Mutating a nanobody against an Acidobacteriota DUF3805 protein

The target is a DUF3805 domain-containing protein from an Acidobacteriota bacterium. Its sequence, which may cover just one domain, is: MPVLTDPMGWFTVEVPDGWNRHTEDCVTTLRSPRGIGLLYLSAARHSRGRQDSFGGADFLSRFLRSLGLEVEESEIALTPGLGCRIYTYARRTESAHWTFWSVTDDETALLMSYACSLAELGRESEEVEGIVRSARLYHSAPLH

The starting design is a 112-residue nanobody: EVQLVESGGGLVQAGGSLRLSCVASGITIDNDVLAWYRQPPGNERDWVATIFVRSTYYADSVKGRFTVSRDNAKNTLYLQMNSLEPEDTATYYCWDLYDDIWGQGTLVTVSS

In silico complex, binder last:
């Protein structure tokens, strides 16, 4: 599986062959050749000198609330990743199914979202979950 | 030091327009999640609008009247407020997700 490396060096993910990749403004979008859904990836890190935790369900819940969603922390699932923790929230709207992740090791968080039409739900979920579970976080200094 | 500083508030007649600015220092805003909140007098702070890269999100009460945008070169977040109503009277705050930092706020008063 090809490895996608964040331009800032904060994360890597393994992306299936043939998936399209586009990076703009430090945000990466991934889409399969089938054109089913869209996966966004963006790394977060605290400003230089801050050591606040991205841990717990709190970071993902703050992001979701900033999108206008009412989210209880009990609705956020936690699973282990590769030296990190993966927080997950899924939501159905009128026209789409959304899944959101925060992958974190307390210093860096990789924020991801995936959306597809309700008619296509589940068609590439194994591939998308595989990308998410492949995430590795690194402690390189951010560029200032 | 990480800082968010709002400006552009003031007194405006109903139906009028204002543009708020939020200048960030000590952080870059390129890939951050940035939002405007407002606190009406005597009430809780309410979400108004969010920008993440090219995507924008709005509370139902402001859709079609408010526009959030940013200028990465100036490290500045904007809120264009049109067709203002007295119910828009509030202190407006900018906020960033990654550092969870709030600005000091700028007061907007909309008179009838």
């Amino acid at each position: 599986m090809p490895v996608l490396t964040d331009p800032m060096g904060w994360f890597t993910v393994e992306v299936p062959d043939g998936w399209n990749r586009h990076t703009e403004d430090c945000v990466t979008t991934l889409r399969s050749p089938r054109g089913i859904g869209l996966l966004y990836l963006s790394a977060a890190r605290h400003s230089r000198g801050r050591q606040d935790s991205f841990g717990g369900a709190d970071f993902l819940s703050r992001f979701l609330r900033s999108l206008g969603l009412e989210v209880e922390e009990s609705e956020i699932a936690l699973t282990p990743g590769l030296g990190c923790r993966i927080y997950t929230y899924a939501r159905r709207t009128e026209s789409a199914h959304w899944t959101f992740w925060s992958v974190t090791d307390d210093e860096t968080a990789l924020l991801m979202s995936y959306a597809c039409s309700l008619a296509e739900l589940g068609r590439e979920s194994e591939e998308v979950e595989g990308i998410v579970r492949s995430a590795r976080l690194y402690h390189s200094a951010p560029l200032h | 030091e990480v800082q968010l500083v709002e400006s552009g508030g003031g007194l405006v007649q109903a139906g009028g327009s204002l543009r708020l600015s939020c200048v960030a220092s000590g952080i870059t805003i390129d890939n951050d999640v940035l939002a405007w909140y407002r606190q009406p007098p005597g009430n809780e702070r309410d979400w108004v609008a969010t920008i993440f890269v090219r995507s924008t999100y709005y509370a139902d009460s402001v859709k079609g009247r408010f526009t959030v945008s940013r200028d990465n070169a100036k490290n500045t977040l904007y809120l264009q407020m049109n067709s203002l109503e007295p119910e828009d009277t509030a202190t407006y705050y900018c906020w960033d997700l990654y550092d969870d930092i709030w600005g000091q706020g700028t007061l907007v008063t909309v008179s009838s």

All structures and binding outcomes here are predictions, with no affinity measurements behind them. Residues are numbered sequentially along each chain, not by an antibody scheme.

The nanobody's CDR3 lays L97 against the target's helical residues F59, R62 and F63, and Y98 against target A44 and F59. Binder D99 and D100 form salt bridges with target R50 and R62, respectively. Binder W47, T50, Y57 and W95 gather around target S66 and L67, while binder V33 and F52 meet target F63. In CDR1, N31 hydrogen bonds to the backbone of target A43.

Round 1 makes D100E in CDR3, where the aspartate rests against target R62 and pairs with its charge. Predicted affinity falls sharply, and the starting design remains the parent. The variant cannot be placed reliably on the target. Glutamate keeps the charge and adds one methylene, so the extra reach may fit poorly in this parent, but no contacts are available to confirm that.

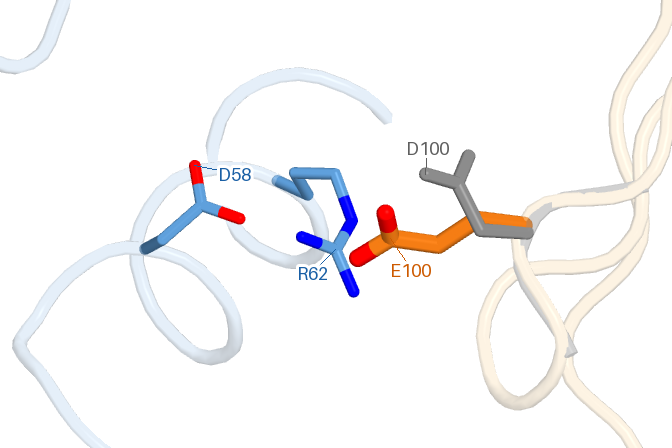
D100E is overlaid on the parent's pose near target D58 and R62, with the old side chain gray, the new one orange and target residues blue. Dashes in these pictures mark polar contacts in a single prediction; the text counts only contacts that most of the models share.

Round 2 tries D30S/V53G. In CDR1, D30 only grazes target D25, and in CDR2, V53 sits against target V27. Predicted affinity rises, and both mutations carry forward. S30 settles against D25, while G53 keeps little contact with V27. Binder Y98 picks up target A43, and binder D99 loses its salt bridge to target R50. Removing a negative charge beside D25 plausibly relieves repulsion, though the two mutations are not tested separately.

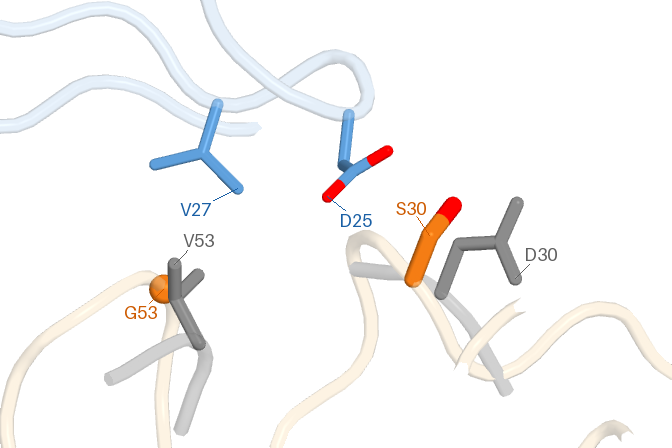
D30S and V53G are shown with target D25 and V27.

Round 3 turns to Y98L. In the parent, this tyrosine hydrogen bonds to target S42, lies against A43, A44 and F59, and bonds to H46 through its own backbone. The result is a steep fall in predicted affinity, so the tyrosine stays. Leucine keeps the A44, F59 and H46 contacts and reaches target F54, but loses S42 and A43. Hydrogen bonds from binder N31 to target A43 and from binder D99 to target S47 also go. Hydrophobic bulk alone seems a poor substitute for a ring tipped with a hydroxyl.

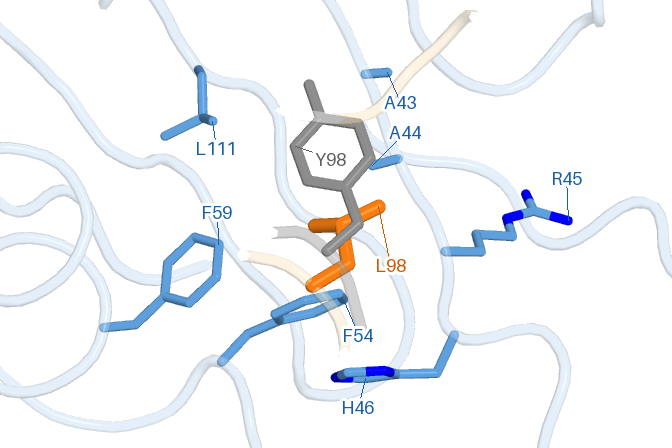
Y98L is shown among target A43, A44, H46, F54 and F59.

Round 4 tests L97A, at the CDR3 leucine that contacts target F59, R62 and F63. Predicted affinity drops a long way, and the parent is kept. No dependable binding pose emerges. A methyl group probably cannot fill the space that leucine occupies against the two phenylalanines.

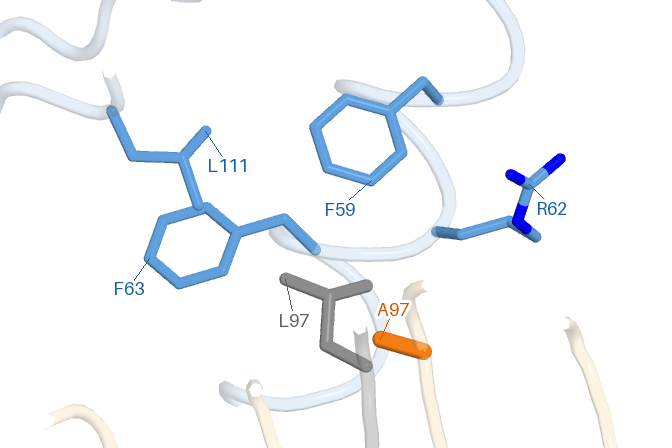
L97A is shown with target F59, R62, F63 and L111.

Round 5 combines T50Q/Y98D. Binder T50 hydrogen bonds to the backbone of target S66, and Y98 engages target S42, A43, A44, H46 and F59. The pair sends predicted affinity far down and is discarded. The variant's placement is too uncertain to read contacts from. Putting a carboxylate against a largely nonpolar patch is likely costly, but the longer side chain at position 50 may contribute too.

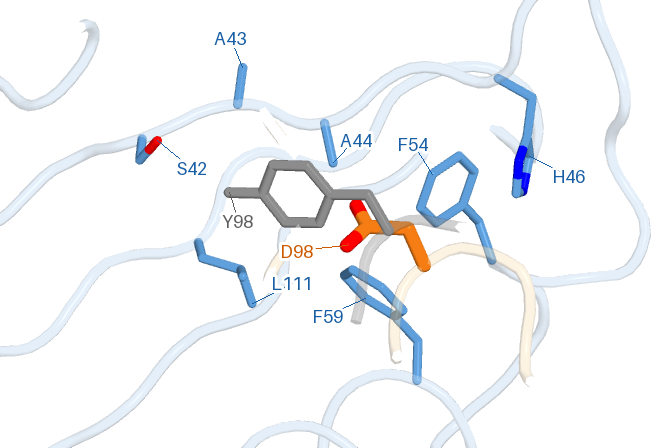
Y98D is shown near target S42, A43, A44, H46 and F59.

Round 6 introduces I27K/I29V in CDR1. I27 brushes target S47, and I29 has no consistent contact with the target. Predicted affinity rises, making this the new parent. K27 still only brushes S47 and V29 still lacks a steady partner, although binder framework residue N72 now meets target D25. The contacts at the mutated positions do not explain the gain; a small adjustment of the loop is one possibility.

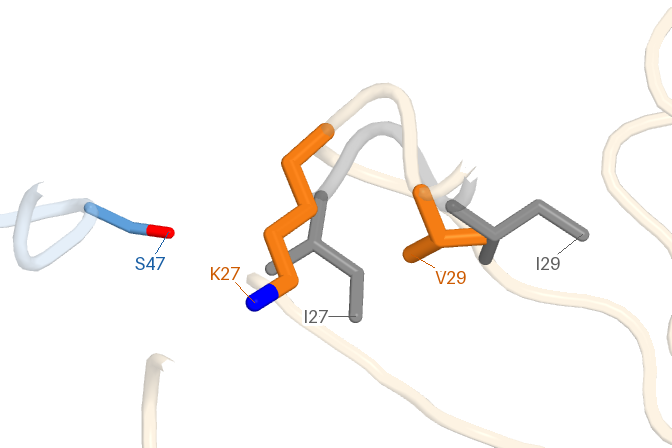
I27K and I29V are shown with target S47.

Round 7 makes S30R. The binder's serine lies against target D25 and hydrogen bonds to its backbone. Predicted affinity is essentially unchanged, and the parent keeps serine. Arginine still touches D25 but loses the hydrogen bond and forms no salt bridge, while binder S55 gains a hydrogen bond to target Y40. These changes may offset each other.

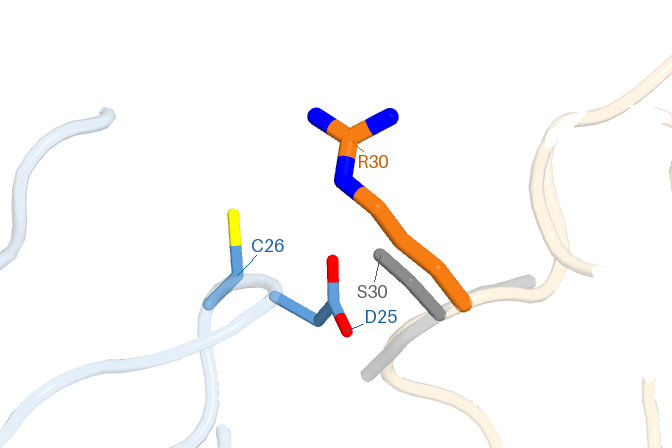
S30R is shown beside target D25 and C26.

Round 8 pairs N31E/Y98T. Binder N31 touches target C26, bonds to the backbone of A43 and uses its own backbone to bond to S42. Y98 also bonds to S42 and covers target A43, A44 and F59. Predicted affinity falls heavily, and neither mutation is kept. There is no trustworthy pose to inspect. Both original residues hold the same target strand, so the pair may loosen it at two points, in unknown proportions.

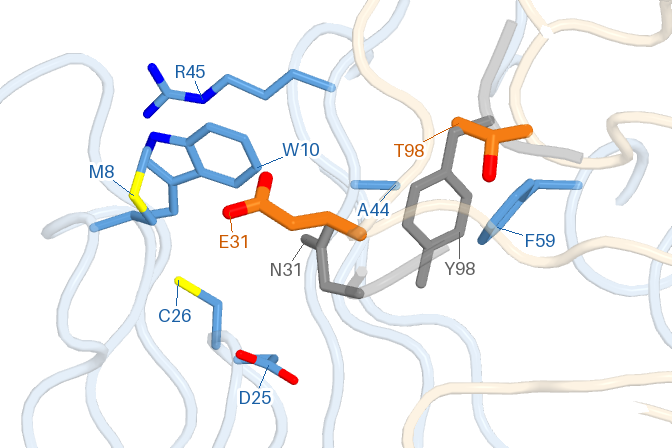
N31E and Y98T are shown with target residues including D25, C26, A44, R45 and F59.

Round 9 tries R54G/D100E. In CDR2, R54 forms a salt bridge with target E24, while binder D100 by now makes only glancing contact with target R62. Predicted affinity goes up, and the double mutant becomes the parent. E100 lies against R62 and restores that salt bridge. G54 gives up E24 and skims target Y40, and binder T50 and Y57 gain contacts with target L67 and W98, respectively. D100E alone was strongly unfavorable in round 1, so either its reach suits this altered background or R54G supplies the gain.

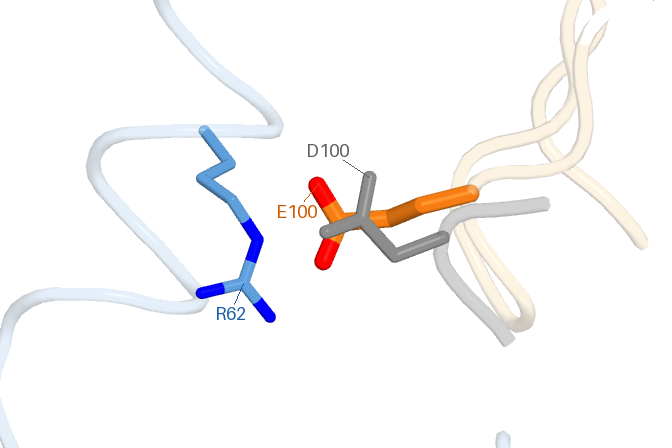
D100E is shown next to target R62.

Round 10 makes L97I, with the binder's leucine still seated against target F59, R62 and F63. A large fall in predicted affinity follows, and leucine is retained. The variant finds no well-defined position on the target. Isoleucine matches leucine in size but branches closer to the backbone. Taken with L97A, this suggests that the site needs leucine's shape as well as its volume.

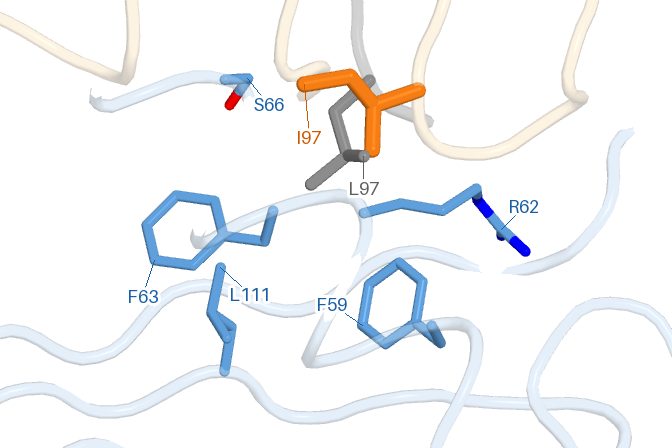
L97I is shown among target F59, R62, F63, S66 and L111.

Round 11 tests N31Y/G54Y. Binder N31 contacts target C26, S42 and the A43 backbone, and G54 just reaches target Y40. Predicted affinity falls, leaving the parent in place. Y31 keeps C26 and the backbone bond to S42 and adds target R45, but loses the bond to A43. Y54 rests on Y40. Elsewhere, binder T50 and D99 gain packing against target S66 and H46, while binder W47 and F52 lose it against target S66 and L111. The added aromatic surface apparently does not repay what is disturbed, though either tyrosine could be responsible.

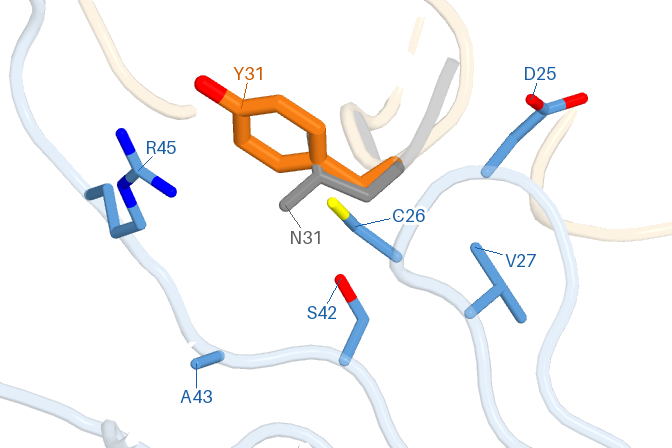
N31Y is shown with target C26, S42, A43 and R45 and their neighbors.

Round 12 makes N31T/Y98T. Binder N31 has the same three partners, and Y98 bonds to target S42 and H46 while touching A44, F59 and L111. Predicted affinity falls steeply, and the pair is dropped. T31 retains only C26. T98 contacts target A44, R45 and F54 and keeps its backbone bond to H46, but loses S42, F59 and L111. Binder S30, F52 and Y57 each lose an interaction as well. The short, branched threonines probably cannot reproduce the hydrogen bonding along the strand or the tyrosine's reach.

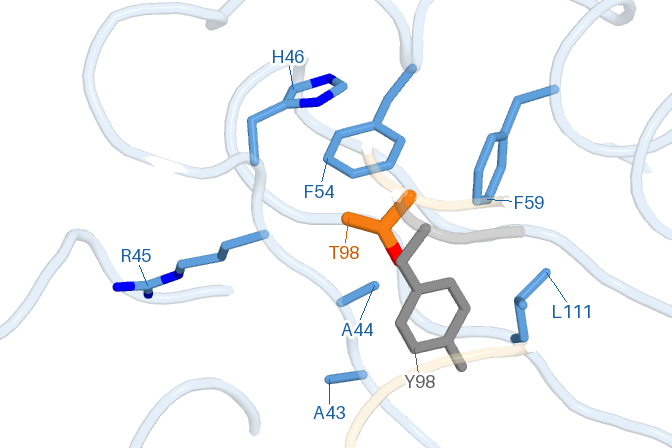
Y98T is shown near target A44, R45, H46, F54, F59 and L111.

Round 13 introduces G26D/E100Q. In CDR1, G26 has no regular target partner, while binder E100 is salt-bridged to target R62. Predicted affinity holds about level, so the parent stands. Q100 stays against R62 with a hydrogen bond in place of the salt bridge. D26 lightly touches target S47, which binder V2 now contacts too. A neutral polar partner for R62 may be enough, unless the contacts at S47 mask a loss.

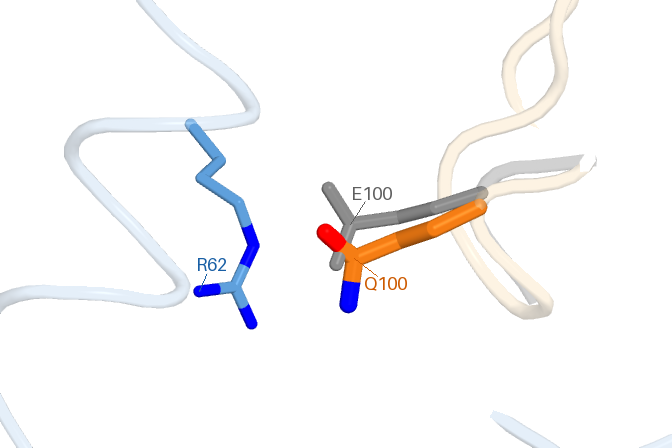
E100Q is shown beside target R62.

Round 14 makes G53A in CDR2, where the glycine has faint contact with target V27 and Y40. This single mutation raises predicted affinity and joins the parent. A53 now rests against Y40, with no contact changes elsewhere. Its methyl group probably fills a small gap by the ring, and may also steady the loop. The starting valine leaned on V27 instead, but it is never compared directly with alanine.

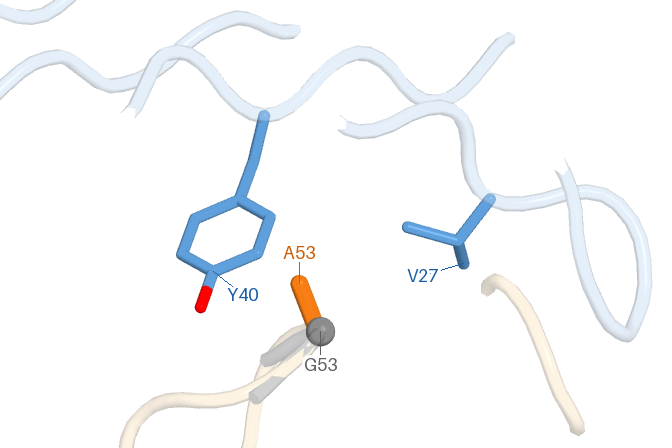
G53A is shown with target V27 and Y40.

Round 15 tests Y98P. The binder's tyrosine still touches target A44, F59 and L111 and hydrogen bonds to S42 and H46. Predicted affinity falls far below that of the parent, which is kept. Proline contacts target A44, H46, F54 and F59 but makes neither hydrogen bond, consistent with its lack of both a hydroxyl and a backbone NH. Binder S30 and Y57 also let go of target D25 and W98, suggesting that the disturbance spreads beyond CDR3.

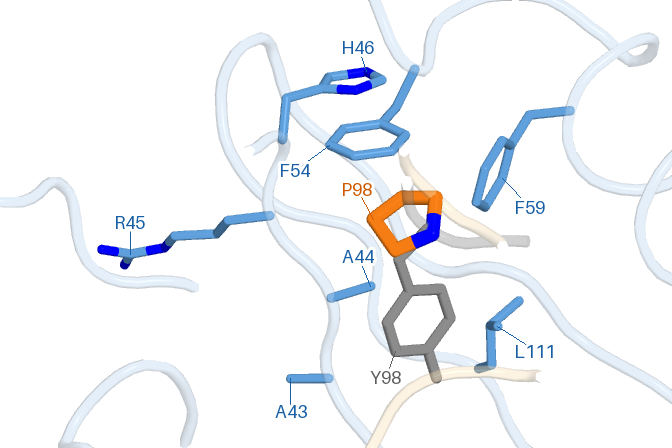
Y98P is shown among target A44, H46, F54, F59 and L111.

The best design is the parent from round 14, carrying I27K/I29V/D30S/V53A/R54G/D100E. Its predicted affinity is far above that of the start, and its interface is modelled with confidence. Its sequence is: EVQLVESGGGLVQAGGSLRLSCVASGKTVSNDVLAWYRQPPGNERDWVATIFAGSTYYADSVKGRFTVSRDNAKNTLYLQMNSLEPEDTATYYCWDLYDEIWGQGTLVTVSS

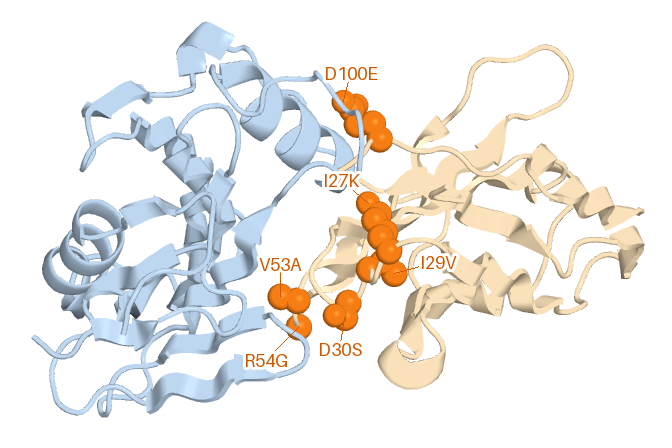
The final complex is shown with the target pale blue, the binder pale orange and the side chains that differ from the start as orange spheres.

Against this target, the predictions favor a binder built around L97 and Y98: leucine fitted against target F59, R62 and F63, and tyrosine spanning target A44, F59 and L111 while bonding to S42. They also favor keeping binder N31 along target S42 and A43, although it is only ever mutated alongside another residue. Binder V33, W47, T50, F52, Y57 and W95 cover the target surface around F63, S66 and L67, and binder D99 holds the target loop around S47, but none is tested alone.

Around that core, the predictions favor alanine over glycine at binder position 53, facing target Y40. With less certainty, they favor a non-acidic residue at 30 beside target D25, glycine at 54, and glutamate or glutamine at 100 to reach target R62, a choice that appears to depend on the surrounding design. They argue against shrinking or rebranching L97, replacing Y98 with a smaller nonaromatic residue, and trading hydrogen bonds to the target strand for extra bulk.